Biochemist: What is the target?

Structural biologist: A stretch of three ankyrin repeats from Enterobacterales. The site spans helices and loops, mixing aromatic and aliphatic side chains with charged ones.

Biochemist: Here is the target sequence: MSIILNKVKAFTNTKENRIEKLLFSNDIDLVKRVLITHPDINLNFINDEGKTALFGADYLKAEALINAGININAKDKDGNTALFFSDYMTSNLLLNKGANVNHRNNFGMTAIFRADRSKASLLIKAGARVNFKSHVDNTTALQMAYIRRDEAVMTVLIEAGADIHHNWRGYSAHAKAFMTTINERQAA

And the starting nanobody: EVQLVESGGGLVQTGGSLRLSCTASGSISSFDFMGWYRQVPGTQYELVAGIYGDGITLYEDSVKGRFTISRDNAKNTLYLQMNSLKPEDTGMYYCAGFDLELMRFSWGQGTQVTVSS

Co-folded model of the target and the binder:
Amino acid sequence: MSIILNKVKAFTNTKENRIEKLLFSNDIDLVKRVLITHPDINLNFINDEGKTALFGADYLKAEALINAGININAKDKDGNTALFFSDYMTSNLLLNKGANVNHRNNFGMTAIFRADRSKASLLIKAGARVNFKSHVDNTTALQMAYIRRDEAVMTVLIEAGADIHHNWRGYSAHAKAFMTTINERQAA
Amino acid sequence: EVQLVESGGGLVQTGGSLRLSCTASGSISSFDFMGWYRQVPGTQYELVAGIYGDGITLYEDSVKGRFTISRDNAKNTLYLQMNSLKPEDTGMYYCAGFDLELMRFSWGQGTQVTVSS
């Protein structure tokens, strides 16, 4: 009997433990074994943040959960999906398997609002709209990139048609100045 | 998971001052943005003042020169110094923090500010 199977048996013998909690493990061999030994497991089980095991999963764990039929577009307590938090490779997998690239959380934000350069490019290629305004302060993904001082993401968003004229408390002047800098660098 | 608790509200006459405090149950340095919002019942929330993780501040035009936002990371506390108060400043004031990594807003329960004419 494998060490993994013994861990599953030991876990399920406690009154206060749910077998579904093992799906949140970073041990992919444990997660795969649980999926095999408990084919009727509740993949929609959520933690205290309202997150399924798909949230924050690396590529291999995400693939195993998706093949088992986990809801790719499940929402946490803030309305986020796993696509909001995934790295580049896992984001590509999620998008290919039906993740909604334009899903808006409870704040009206999409996954592109926090994406780095490579993920932002991936999301745009998958059809991400870049001009959604949050419900909180009408911020856009471009303004979030500016707040982070992430010029690479700003460049990707502007090249994809991000609105540099949206004036949120003077922000549009900063966006116009940055666009001038991009144009000067390209001309040189 | 970070809890925010506001204090310092109250009743004050026109021209008076109040200092609002917002104490966090955890480190406020984890927030990319913190702000004070106000609401008159039946109206939308209005961002009054904000402060970004790098220290840059924002103010609603109607409060510029009268209000000052600041933070003390050692005390995990956000402040709003409100001077030259006007009746139109009356409302419920909420402290909020946004963690971009978690894609989560944390909100306090609010503190009432009432400015009598």

How should I read the results?

Structural biologist: Structures and outcomes are all computed, so every verdict on binding is a prediction drawn from a modeled interface, not a measurement. Numbering is sequential along each chain, with no antibody scheme. Each round is compared with the template, the best design so far.

Biochemist: The first swap is F105R, in the binder's CDR3. What happens?

Structural biologist: Predicted binding is about the same, so the template stays. Phe105 rests against the target's Phe107 and Val136, and arginine does too, presumably using its hydrocarbon stem.

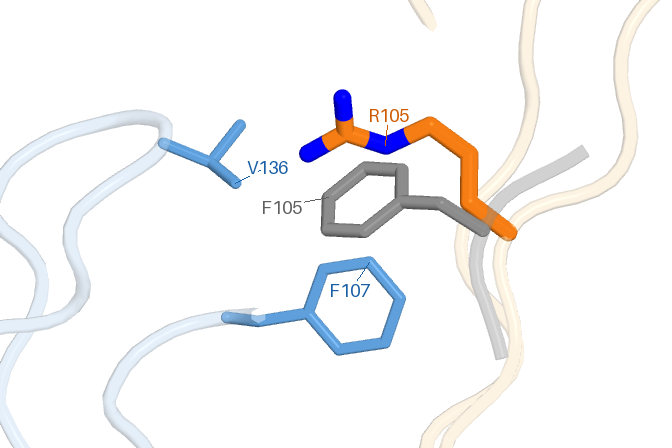
F105R beside target Phe107 and Val136, with the old side chain gray, the new one orange and target residues blue. Here and below, any dashes link polar atoms that lie close in one sampled model; only those that persist from model to model count as bonds in the text.

Biochemist: And F105M?

Structural biologist: That is a better predicted binder and becomes the template. Met105 keeps both partners, while binder Phe33 gains contact with target Val136, and binder Tyr52 with target Asp137. A flexible, uncharged chain may let its neighbors settle closer.

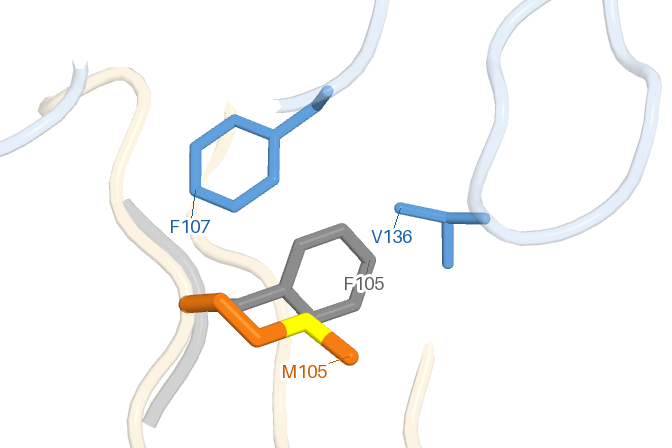
F105M with target Phe107 and Val136.

Biochemist: What about Y59F in CDR2 with E101L in CDR3?

Structural biologist: The prediction hardly moves, and neither is kept. Position 59 has no steady target contact either way. Leu101 keeps the backbone hydrogen bond to target Arg114 but loses glutamate's salt bridge to it, suggesting that bridge is dispensable.

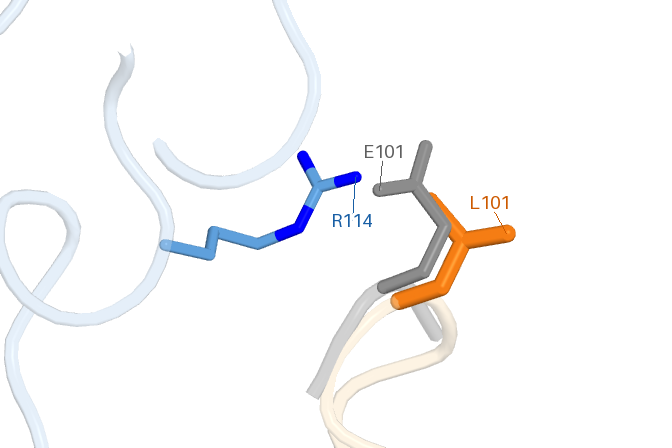
E101L with target Arg114.

Biochemist: Next, L58A in CDR2 with E101D?

Structural biologist: The pair gives a better predicted binder, and both carry forward. Ala58 sits against target Arg169, which leucine only grazed. The shorter Asp101 keeps the backbone bond to target Arg114 but moves its salt bridge to target Arg148, which binder Asp32 now pairs with too. Neither swap can be credited alone.

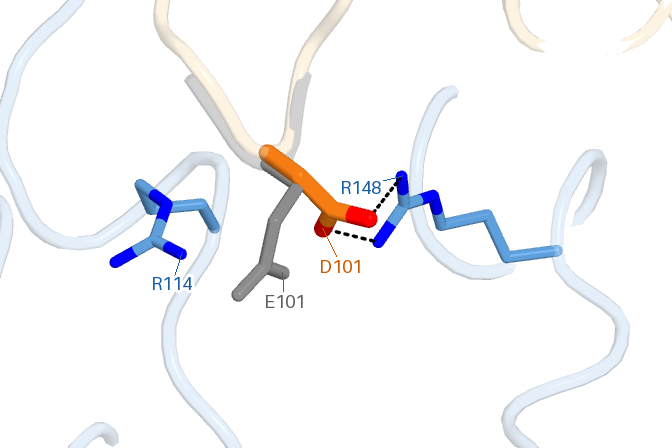
E101D with target Arg114 and Arg148.

Biochemist: How does L102A, in CDR3, fare?

Structural biologist: It comes out level, so leucine stays. Both side chains only brush the target's Asn80 and Phe85, leaving little to lose by trimming.

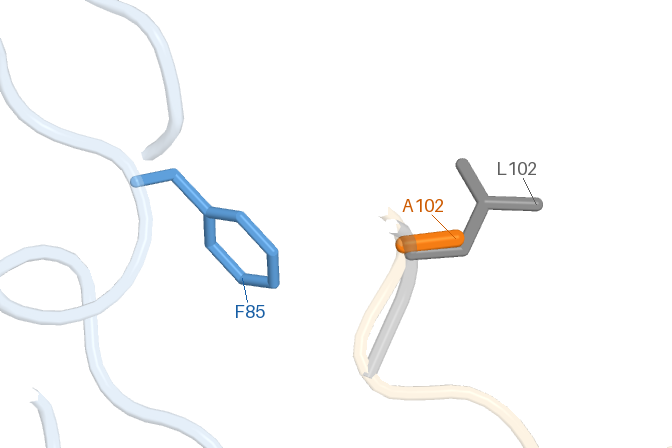
L102A near target Phe85.

Biochemist: And a charge there, L102E?

Structural biologist: Again no real difference in predicted binding, and no new template. Glutamate trades those faint contacts for a spot near the target's Glu49. Like charges repel, but apparently too weakly here to matter.

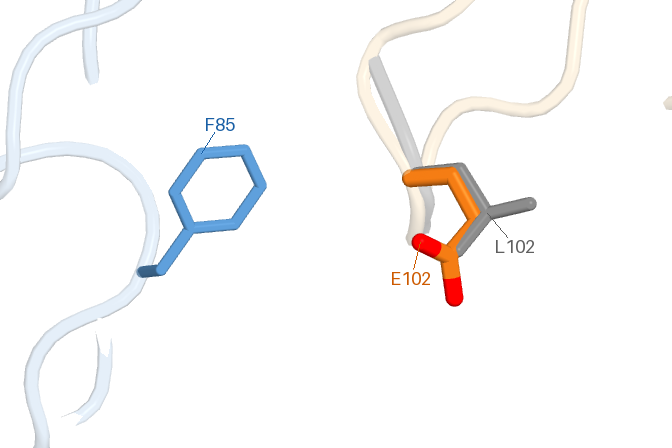
L102E near target Phe85.

Biochemist: What does D54N do in CDR2?

Structural biologist: It makes a better predicted binder, our new template. Asp54 had a salt bridge with target Arg149; Asn54 instead lies against target Ile147. A neutral amide probably sheds water more cheaply beside that nonpolar residue, outweighing the lost ion pair.

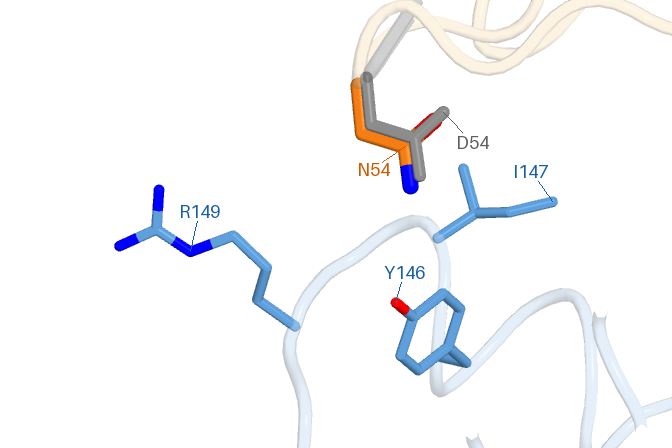
D54N with target Tyr146, Ile147 and Arg149.

Biochemist: And L102A on this template?

Structural biologist: Essentially a tie, so it is set aside. The light touch on target Asn80 and Phe85 persists, although binder Leu100 loses its backbone hydrogen bond to target Arg114.

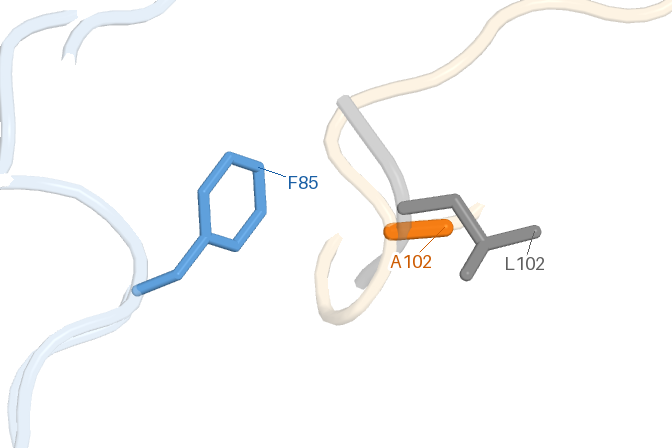
L102A near target Phe85.

Biochemist: Now L100E with L102V, both in CDR3?

Structural biologist: This is a far poorer predicted binder, and the template stands. Leu100 nestles among the target's Phe113, Arg114, Met144 and Arg148. Glutamate keeps the Arg114 and Met144 contacts and forms a salt bridge with Arg148, but loses Phe113. Binder Asp32 and Asp101 lose their own bridges to Arg148, and binder Asn54 leaves target Ile147.

Val102 is as peripheral as leucine was, and that position tolerated other swaps. I therefore suspect the charge at 100, in a largely nonpolar recess and competing for Arg148, though it is not tested alone.

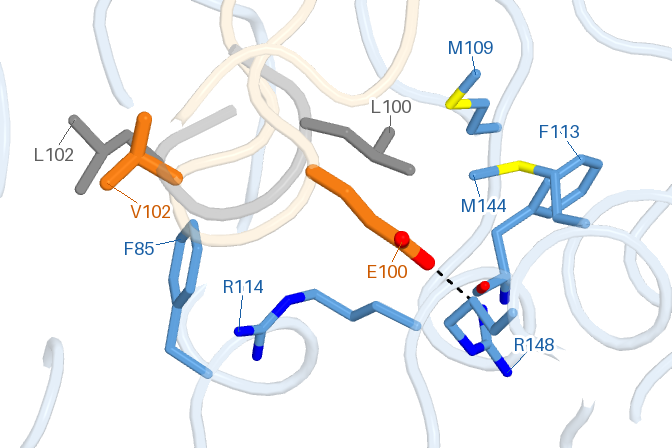
L100E and L102V with target Phe85, Met109, Phe113, Arg114, Met144 and Arg148.

Biochemist: What about D32M, in CDR1?

Structural biologist: Predicted binding holds steady, and Asp32 stays. Methionine replaces the salt bridge to target Arg148 with packing against that residue and Ile147. Meanwhile, binder Leu100 loses target Phe113 and Met144, and binder Asp101 moves its bridge back to target Arg114. Gains and losses may cancel.

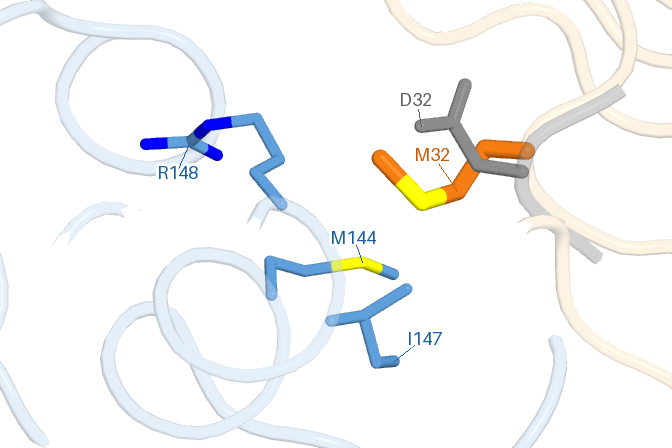
D32M with target Met144, Ile147 and Arg148.

Biochemist: Then F33N in CDR1 with G53F in CDR2?

Structural biologist: The result is a poorer predicted binder, so both are dropped. Phe33 covered the target's Val136 and Asp137, whereas asparagine scarcely reaches Asp137. Phe53, like glycine, only skims target Ile147. In the binder's framework, Tyr37 loses its hydrogen bond to Val136's backbone and Leu47 its contact with Asp137. That target loop seems less well held, but either swap could be responsible.

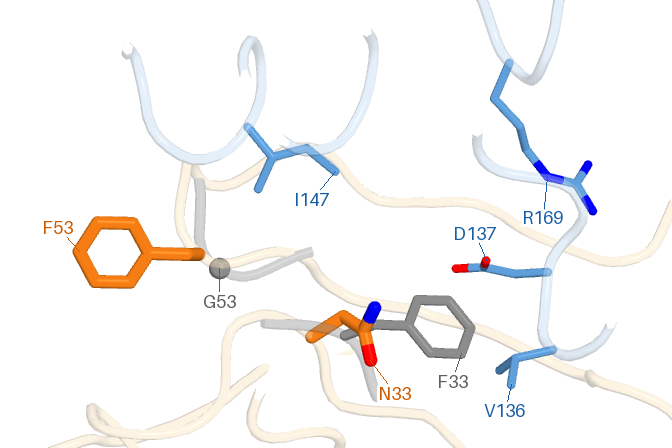
F33N and G53F with target Val136, Asp137, Ile147 and Arg169.

Biochemist: And F33M with G53S?

Structural biologist: Together they yield a better predicted binder and enter the template. Met33 gives up target Val136 but stays against Asp137, Ser53 remains marginal to target Ile147, and binder Asp32 gains contact with target Met144. A long nonpolar chain may suit position 33, though these modest changes do not clearly explain the gain or separate the swaps.

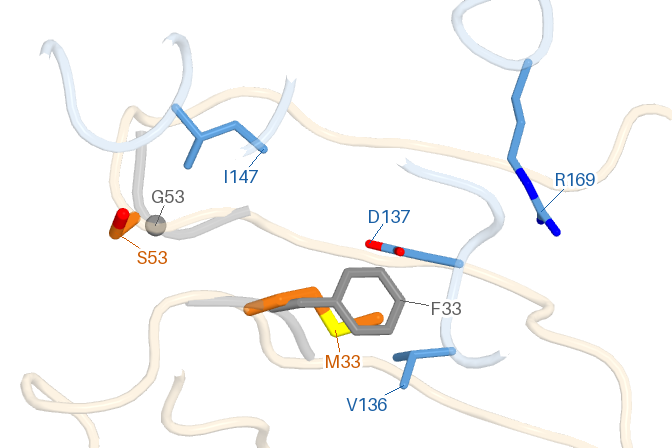
F33M and G53S with target Val136, Asp137, Ile147 and Arg169.

Biochemist: What follows from S53R?

Structural biologist: No appreciable shift in the prediction, so serine stays. Arginine exchanges the slight contact with target Ile147 for a place near the like-charged target Arg148. There appears to be room for bulk here, but no reward.

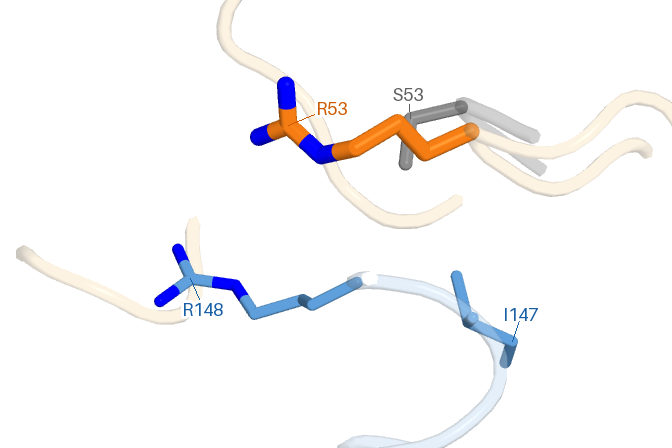
S53R with target Ile147 and Arg148.

Biochemist: How about A58V?

Structural biologist: It is a comparable predicted binder and is not adopted. In this template, Ala58 lies against target Tyr171 and makes a backbone hydrogen bond to it. Valine meets target Trp168 and Arg169 instead, seemingly an even trade.

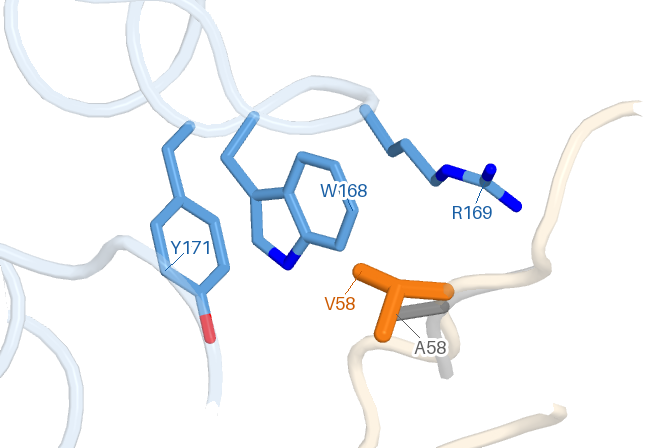
A58V with target Trp168, Arg169 and Tyr171.

Biochemist: And D32F with A58S?

Structural biologist: Predicted binding is much as before, leaving the template unchanged. Phe32 spreads across the target's Met144, Ile147 and Arg148, but neither it nor binder Asp101 forms a salt bridge with Arg148. Ser58 leaves target Tyr171 for Arg169, and binder Ile56 loses target His174. The added packing may merely offset these losses.

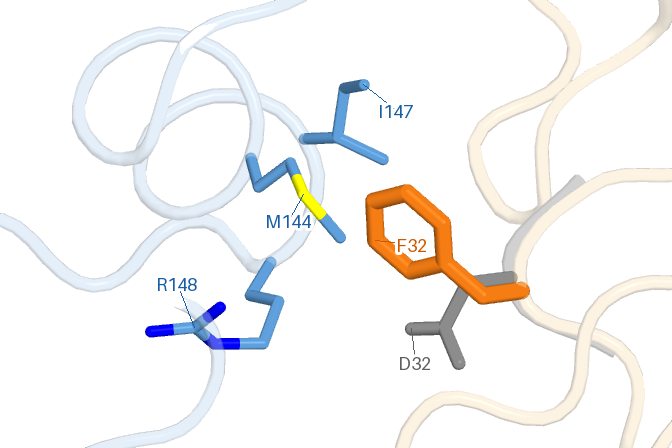
D32F with target Met144, Ile147 and Arg148.

Biochemist: Which design comes out best overall?

Structural biologist: The one carrying F33M, G53S, D54N, L58A, E101D and F105M. It is a far better predicted binder than the start, with a confidently modeled interface.

Its sequence is: EVQLVESGGGLVQTGGSLRLSCTASGSISSFDMMGWYRQVPGTQYELVAGIYSNGITAYEDSVKGRFTISRDNAKNTLYLQMNSLKPEDTGMYYCAGFDLDLMRMSWGQGTQVTVSS

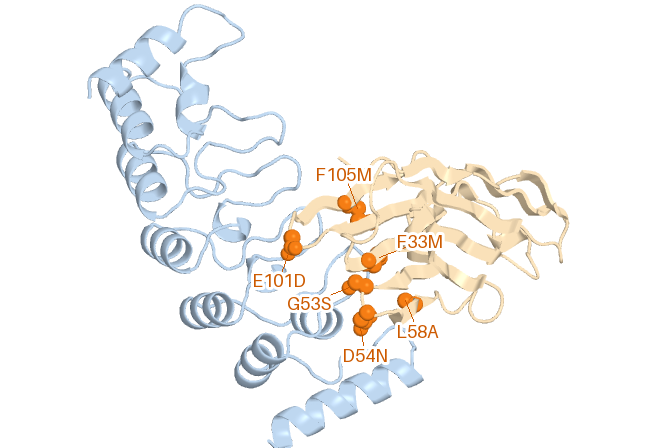
The final complex, with the target pale blue, the binder pale orange and side chains that differ from the start as orange spheres.

Biochemist: So what does this target want from a binder?

Structural biologist: The predictions favor a largely nonpolar CDR3: Leu100 in the recess by target Phe113 and Met144, and Met105 against target Phe107 and Val136. Binder Phe98 and Met103, never varied, also cover target Met109, with Met103 reaching Phe84 and Phe85. Binder Asp32 and Asp101 pair with target Arg148, although position 32 also accepts nonpolar packing, and binder Arg104 pairs with target Glu49.

Beyond CDR3, they favor neutral Asn54 against target Ile147, a small residue at 58, and Met33 joining binder Tyr37, Leu47 and Tyr52 around the target's Val136 and Asp137. Position 102 is permissive. They argue against an acid at 100 and against a short polar residue at 33 with an aromatic at 53, though both warnings come from paired swaps. An available salt bridge is not, by itself, a reason to choose a charge.